The starting design was a 64-residue helical minibinder, modelled against a 3D domain-containing protein from Roseibacillus. All the structures and binding effects described here were computed, not measured.

Target sequence: MRILQTASALAGLTVVLLSSCSSTGVAQKEAKAPASSAWTQTVGNNLPAEANVALLNEVAHLPKDKHGFPSYTDDQTHRVVRATAYSHMQNEPGAPGRMNAAGGILKYGQVRSAAADWSKYPVGTKFRIKGLPYLYVVDDYGSALTGTNTIDIFHPTLGGIKKWGLRTIEIDIVQWGSWERTLALLKGRQGYWHTRDMYFAAKKKIDNGQAVAGYSTPGRNTQG

Starting binder sequence: MRFLEEKLLDGYQKFLKKKGITDRKDKKVFKEFIKEFKKTNPKYKKKLNNPEIVESFMIKIILF

Predicted structure:
Amino acid sequence: MRILQTASALAGLTVVLLSSCSSTGVAQKEAKAPASSAWTQTVGNNLPAEANVALLNEVAHLPKDKHGFPSYTDDQTHRVVRATAYSHMQNEPGAPGRMNAAGGILKYGQVRSAAADWSKYPVGTKFRIKGLPYLYVVDDYGSALTGTNTIDIFHPTLGGIKKWGLRTIEIDIVQWGSWERTLALLKGRQGYWHTRDMYFAAKKKIDNGQAVAGYSTPGRNTQG
Amino acid sequence: MRFLEEKLLDGYQKFLKKKGITDRKDKKVFKEFIKEFKKTNPKYKKKLNNPEIVESFMIKIILF
Repeated sequence: MRILQTASALAGLTVVLLSSCSSTGVAQKEAKAPASSAWTQTVGNNLPAEANVALLNEVAHLPKDKHGFPSYTDDQTHRVVRATAYSHMQNEPGAPGRMNAAGGILKYGQVRSAAADWSKYPVGTKFRIKGLPYLYVVDDYGSALTGTNTIDIFHPTLGGIKKWGLRTIEIDIVQWGSWERTLALLKGRQGYWHTRDMYFAAKKKIDNGQAVAGYSTPGRNTQG
Repeated sequence: MRFLEEKLLDGYQKFLKKKGITDRKDKKVFKEFIKEFKKTNPKYKKKLNNPEIVESFMIKIILF
């Protein structure tokens, strides 16, 4: 198990009274962001609770999304992420089979599909999950993921989703996708709130110079 | 399209608040919510009558 237990809000508030919780030379945890339900730890079903807590503590200094998971900048390519699983069988009634949002088919071989917020992971971003041998490609999205740092990996069966559960994982981004392709795909889809939000968030990130060059390999890229 | 998960997340939050329930992780509470959700969202009733589908959503919904 996991960090399934809900942390008591009272413990976090008590520490606020200790103004000495800040010290030089080491990032201090917020003296007491209240232990709201937004800060409850999320655990993987297959990991011991202590391992998930340790991973989240290593990144406690980073800004957090609504699930309490770190928000990263593009230069940070080793990440601790909230990872869920989905199947095309969960799609809206009448939705076509194994289609992804990038115009292709959901993959489940040595290359596997993942869904994410495309303003954080542009279409075609490739990553590896620590401990698994597959190459994952971001080629899908979903409204529940938009505005979050969650990665949702494709499984073709409901049993596979159940077995995956909800995990805290480490990933390494091995190739960034295309911001140009991402904007092109999203531009014609602004009739829905989540695709509109992703479009404008991606555009703002690019306009502010905060987007890494597309199709680049972190740490081994010679472009530039 | 993948709107159902978001609707279940939002609906469950409202259900817990309406009923004054603090233990969001109780599987029986989630199943009671699904019964009410199907009544007010008939578009999804056929899909949510499948217990494997309901189970496939449950862990993501009850943990947050």

At the binder's N-terminus, R2 formed a salt bridge with target D152, while F3 lay against target E92, Y192 and H194. From the third helix, binder K43, Y44 and K47 reached the target stretch from M89 to P93. On the fourth helix, binder S56 hydrogen-bonded to target Q90, and binder K60 also paired with target D152. The binder's tail ended with F64 resting on target H67.

The first design introduced L to M at position 4 and Y to L at position 44, and the result was an improvement in predicted binding. Both positions faced target E92. In the first helix, binder M4 leaned on it where L4 had made a backbone hydrogen bond. Binder L44 gave up the tyrosine's hydrogen bond and only grazed target E92 and P93. The pose shifted, and binder K43 lost its salt bridge. These contacts do not readily explain the gain, but both replacements were carried forward into the running best.

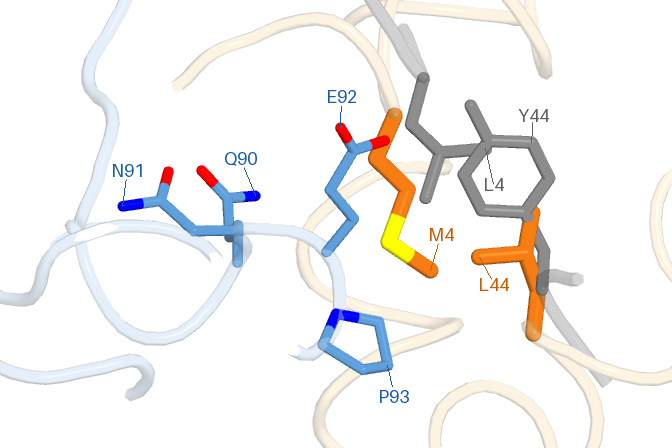
L to M at position 4 and Y to L at position 44 near target E92 and P93, with old side chains gray, new ones orange and target residues blue. Throughout, dashed lines are the polar contacts of just the one model drawn; the text counts only contacts that most of the models share.

With I to W at position 53 and K to H at position 60, the binder was predicted to hold the target far less firmly. Binder W53 kept contact with target L158 and added a hydrogen bond to the backbone of target M89. Binder H60 still reached target T84 and A85, but the salt bridge to target D152 was gone. Histidine is shorter than lysine and mostly uncharged, which may account for the drop, although the bulky tryptophan could also have contributed as the pose moved.

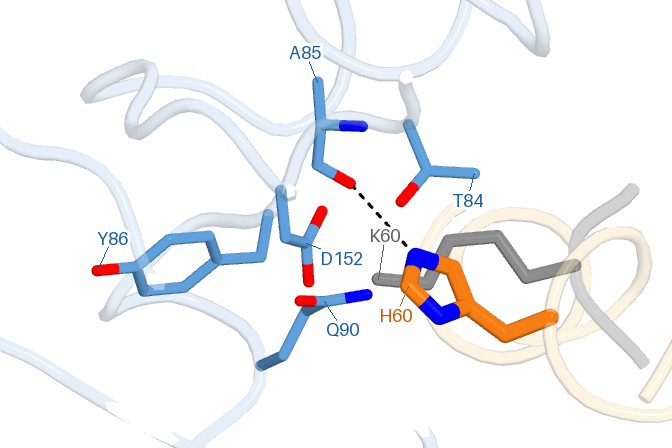
K to H at position 60, beside target T84, A85 and D152.

The status of S to A at position 56 with F to H at position 64 was diminished predicted affinity versus the running best. Lacking a hydroxyl, binder A56 touched target Q90 without hydrogen bonding to it. In the tail, binder F64 had been lying against target K66, H67 and A144, whereas histidine met only H67. Either the missing polar bonding or the reduced nonpolar surface could have been responsible.

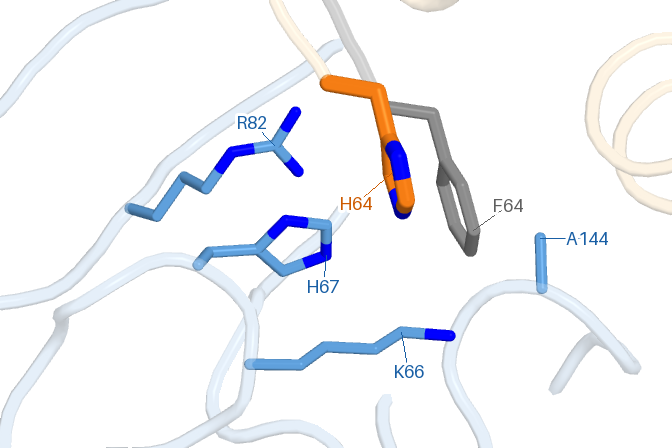
F to H at position 64, with target K66, H67 and A144.

For E to Q at position 5 and S to L at position 56, the model expected binding to fall sharply. Binder Q5 removed a negative charge near target D152, in principle a relief, but made little contact. Binder L56 exchanged hydrogen bonding with target Q90 for nonpolar contact with target M89, Q90, L158 and I161. Meanwhile, binder I53 came off target L158, suggesting that the larger side chain had crowded out a neighbour.

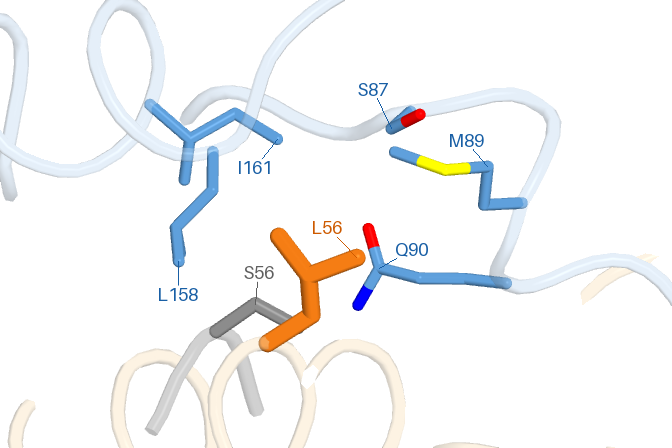
S to L at position 56, among target M89, Q90, L158 and I161.

Computed for S to Y at position 56 and I to F at position 59: much weaker binding to the target. Binder Y56 spread over the surface around target Q90, hydrogen-bonding to the backbone of target S87 instead. Binder F59 met target I161, K162 and G165, where isoleucine had touched target L166. The pose shifted, separating binder I53 from target L158 and binder K60 from target T84. The rings seem to have found their contacts at the expense of the fourth helix's fit.

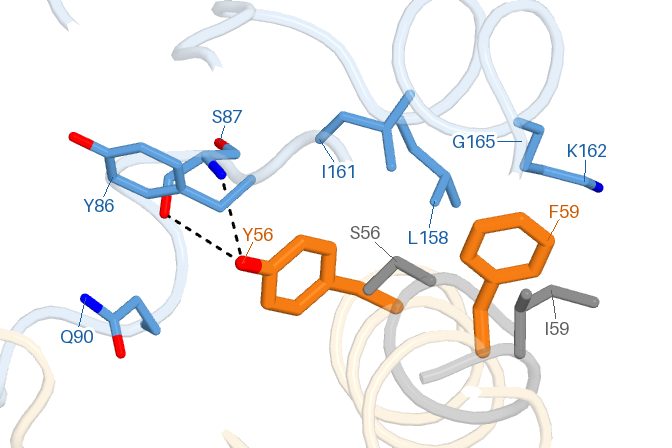
S to Y at position 56 and I to F at position 59, with target S87, Q90, I161 and K162.

M to I at position 4 and I to Q at position 59, when placed in the running best, shifted predicted binding unfavorably. Binder I4 touched target E92 as methionine had. Binder Q59 sat by target G165 rather than L166, and binder E6 lost its hydrogen bond to target S143. Giving up a hydrophobic contact for a polar amide was a plausible cost, though it could not be separated from the replacement at position 4.

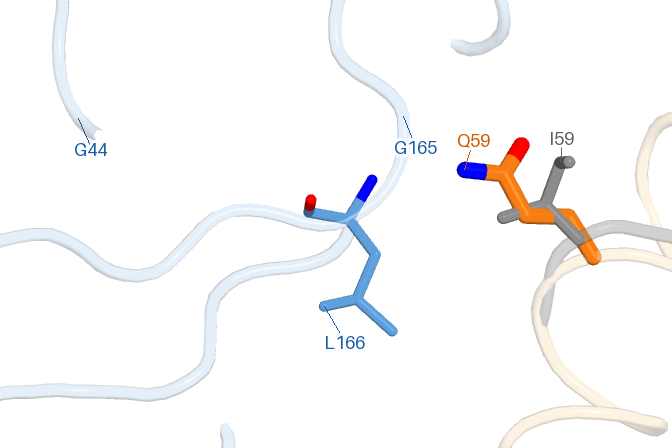
I to Q at position 59, near target G165 and L166.

Introducing M to P at position 1 and F to H at position 3 brought a decline in predicted binding. Binder M1 had lacked a steady partner, while proline found target Y86. Binder H3 met target E92 in a shifted pose, abandoning phenylalanine's contact with target Y192. The more polar ring may have been a poor trade, or the rigid proline may have constrained the N-terminus.

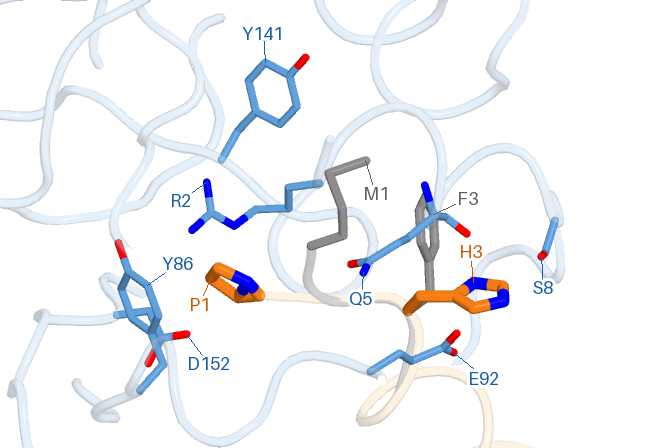
M to P at position 1 and F to H at position 3 near target Y86 and E92, with the old binder laid onto the new pose.

With F to I at position 3 and E to I at position 52, the modelled binder held the target more firmly. In the fourth helix, binder E52 had hardly reached target L158, but isoleucine nestled against target L158, I161 and K162, a largely nonpolar patch suited to a hydrocarbon side chain. Binder I3 left target Y192 for E92, and in the new pose the backbones of binder I3 and M4 hydrogen-bonded to target N91. Either replacement could have driven the gain, and both became part of the running best.

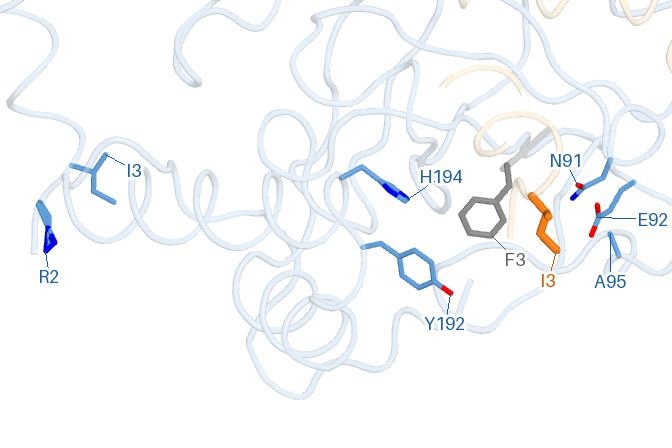
F to I at position 3, with target N91, E92 and Y192.

For the design with E to Y at position 5 and F to W at position 64, the verdict was lower predicted affinity than the running best. Binder Y5 stayed beside target A144 and removed the like charge near target D152. Binder W64, however, touched target K66 in place of A144 and W193. The binder shifted, losing its R2 salt bridge to target D152 and its I3 backbone bond to target N91, which probably outweighed any electrostatic relief.

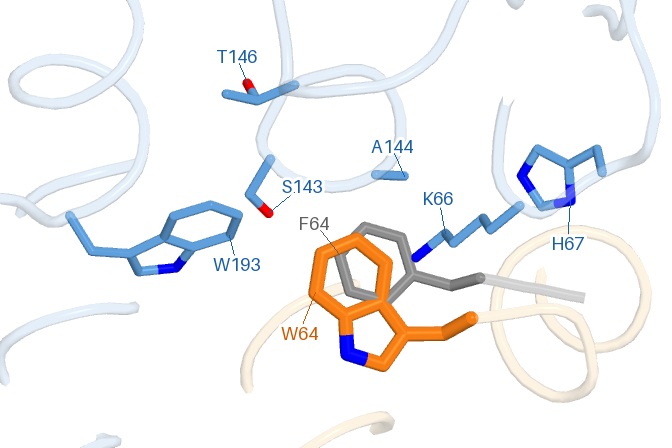
F to W at position 64, among target K66, A144 and W193.

For I to F at position 3 and L to Y at position 44, both returns to starting residues, the model expected binding to fall. Binder F3 regained target Y192, and binder Y44 recovered its hydrogen bond to target E92. Yet the backbones of binder M1 and M4 let go of target N91, hinting that close backbone contact there was worth more than what the aromatics restored.

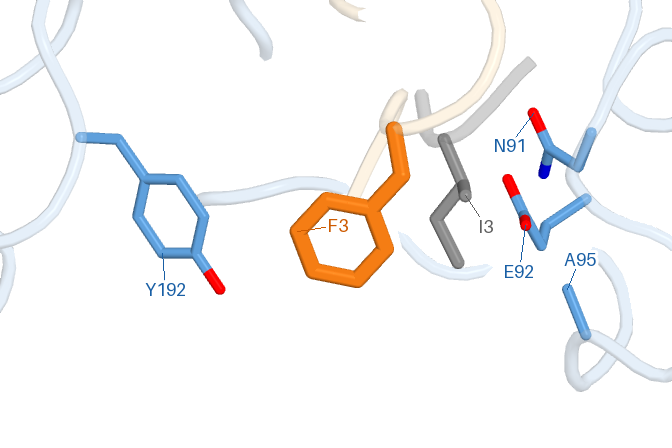
I to F at position 3, beside target N91, E92 and Y192.

The computed result for L to Y at position 63 and F to Y at position 64 was weaker binding. Binder Y63 kept the backbone hydrogen bond to target H67 but not leucine's snug fit against it. Binder Y64 hydrogen-bonded with target K66 and T146 while leaving target W193. At the other end of the chain, binder M1, I3 and M4 all lost their backbone bonds to target N91, so the tail's new polar contacts apparently came at a price elsewhere.

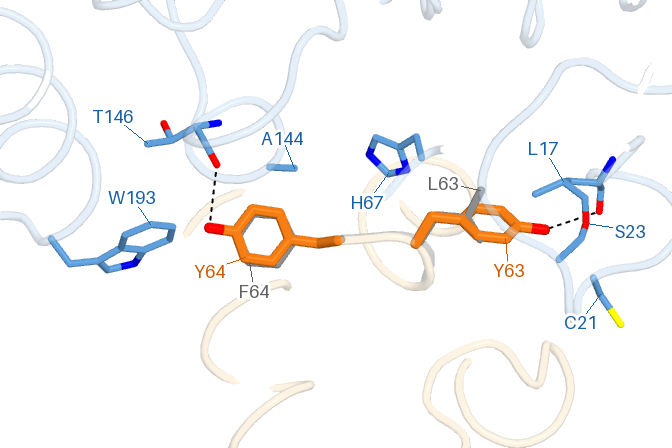
L to Y at position 63 and F to Y at position 64, with target H67, A144, T146 and W193.

Placed in the running best, E to K at position 5 and E to K at position 6 shifted predicted binding strongly for the worse. Binder E5 had rested on target G142 and A144, close to target D152, while binder E6 had only skimmed the surface. A lysine near an aspartate can be favorable, but this design could not be placed reliably on the target, leaving no trustworthy contacts to explain the result.

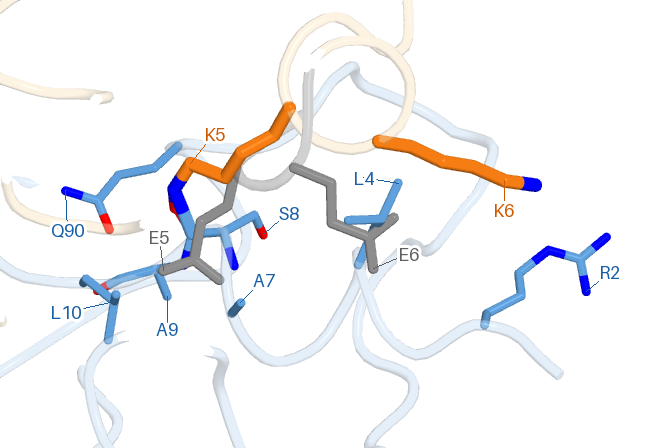
E to K at positions 5 and 6, drawn with target residues including L4, A7, S8 and Q90.

Introducing L to K at position 44 and K to Q at position 47 gave a decline in computed binding. Binder K44 added a salt bridge to target E92, which leucine had simply touched. Binder K47 had hydrogen-bonded to the backbone of target M89 and N91, and of those bonds the shorter, neutral glutamine kept only the latter. Lysine's charged tip suits backbone carbonyls, so losing it may have cost more than the new ion pair supplied.

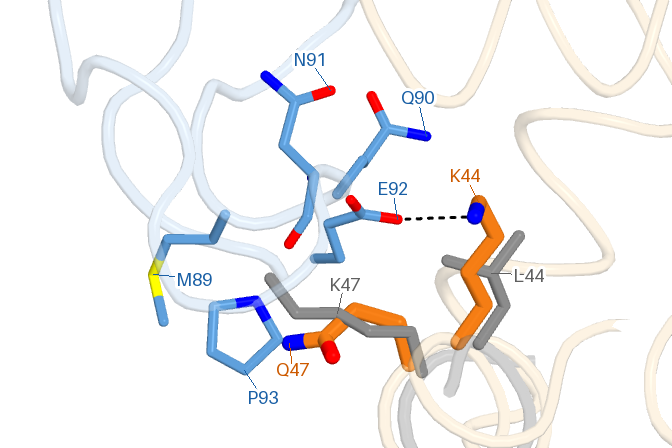
L to K at position 44 and K to Q at position 47, along target M89, N91 and E92.

With S to D at position 56 and L to Y at position 63, the binder was expected to hold the target much less firmly. Binder D56 still hydrogen-bonded to target Q90, but it pressed a charge against nonpolar target I161, which binder I52 no longer touched. Binder Y63 lost the backbone bond to target H67 and scarcely met it. The cost of stripping water from a carboxylate and a looser tail were both plausible causes.

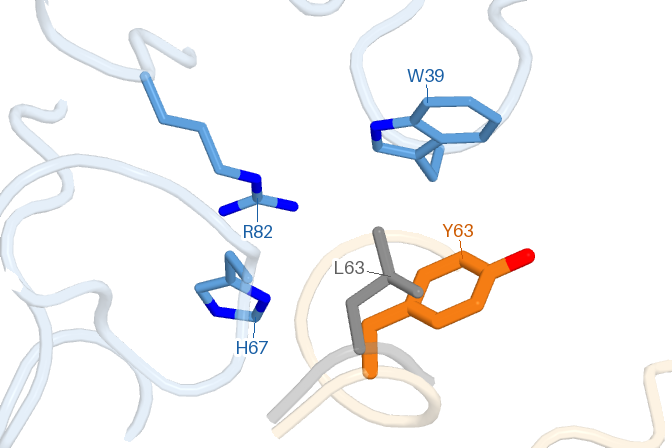
L to Y at position 63, near target H67 and R82.

The status of I to G at position 52 with F to I at position 64 was greatly diminished predicted affinity. With no side chain, binder G52 all but vacated the patch of target L158, I161 and K162, and glycine also tends to destabilize helices. Binder I64 lost target A144 and W193, only brushing target H67 and R82. Hydrophobic contact thinned at both sites, so either could have driven the loss.

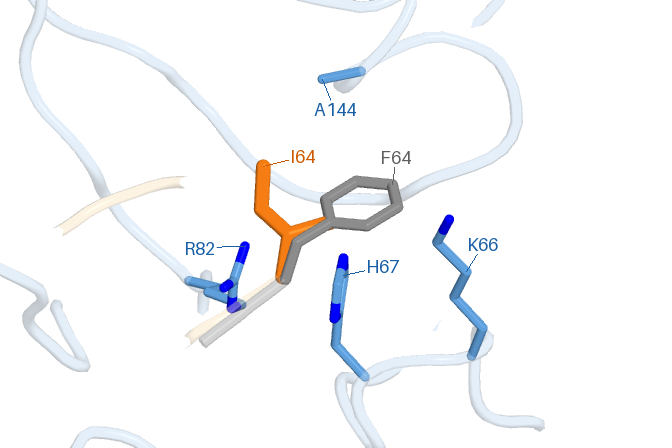
F to I at position 64 near target H67, R82 and A144, with the old binder laid onto the new pose.

The best design overall was the eighth, carrying F to I at position 3, L to M at position 4, Y to L at position 44 and E to I at position 52. It was predicted to bind far better than the start, and its interface was modelled with confidence.

Final binder sequence: MRIMEEKLLDGYQKFLKKKGITDRKDKKVFKEFIKEFKKTNPKLKKKLNNPIIVESFMIKIILF

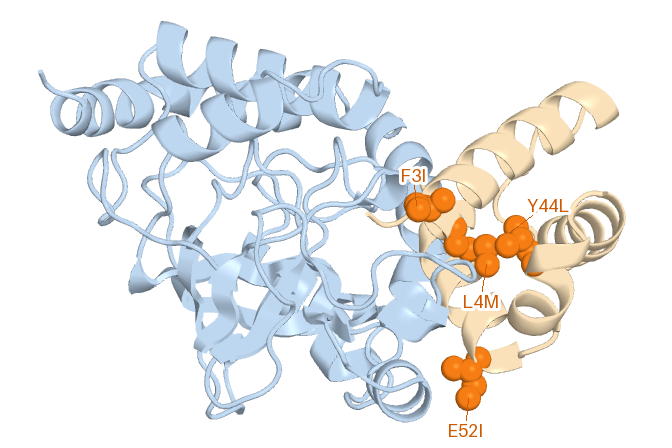
The whole final complex, with the target pale blue, the binder pale orange and side chains that differ from the start as orange spheres.

Because replacements came in pairs, preferences at single positions remain inferences. The predictions favored flexible or branched nonpolar side chains at binder positions 3, 4 and 44, beside target E92, with the binder's N-terminal backbone bonded to target N91. They also favored isoleucine at binder positions 52, 53 and 59 along the target surface from L158 to L166, a small, neutral serine at 56 for target Q90, and leucine and phenylalanine at 63 and 64 for target H67, A144 and W193. The polar anchors were binder R2 and K60 at target D152, and binder K47 at the backbone of target M89 and N91.

The predictions went against designs that put bulk or charge at binder position 56 or removed its hydroxyl, replaced the lysine at 47 or 60, stripped the side chain from 52, reversed the charges at both 5 and 6, or exchanged the phenylalanine at 64. Above all, they favored covering this target's nonpolar patches while keeping the salt bridges to its D152 and the backbone bonds to its N91.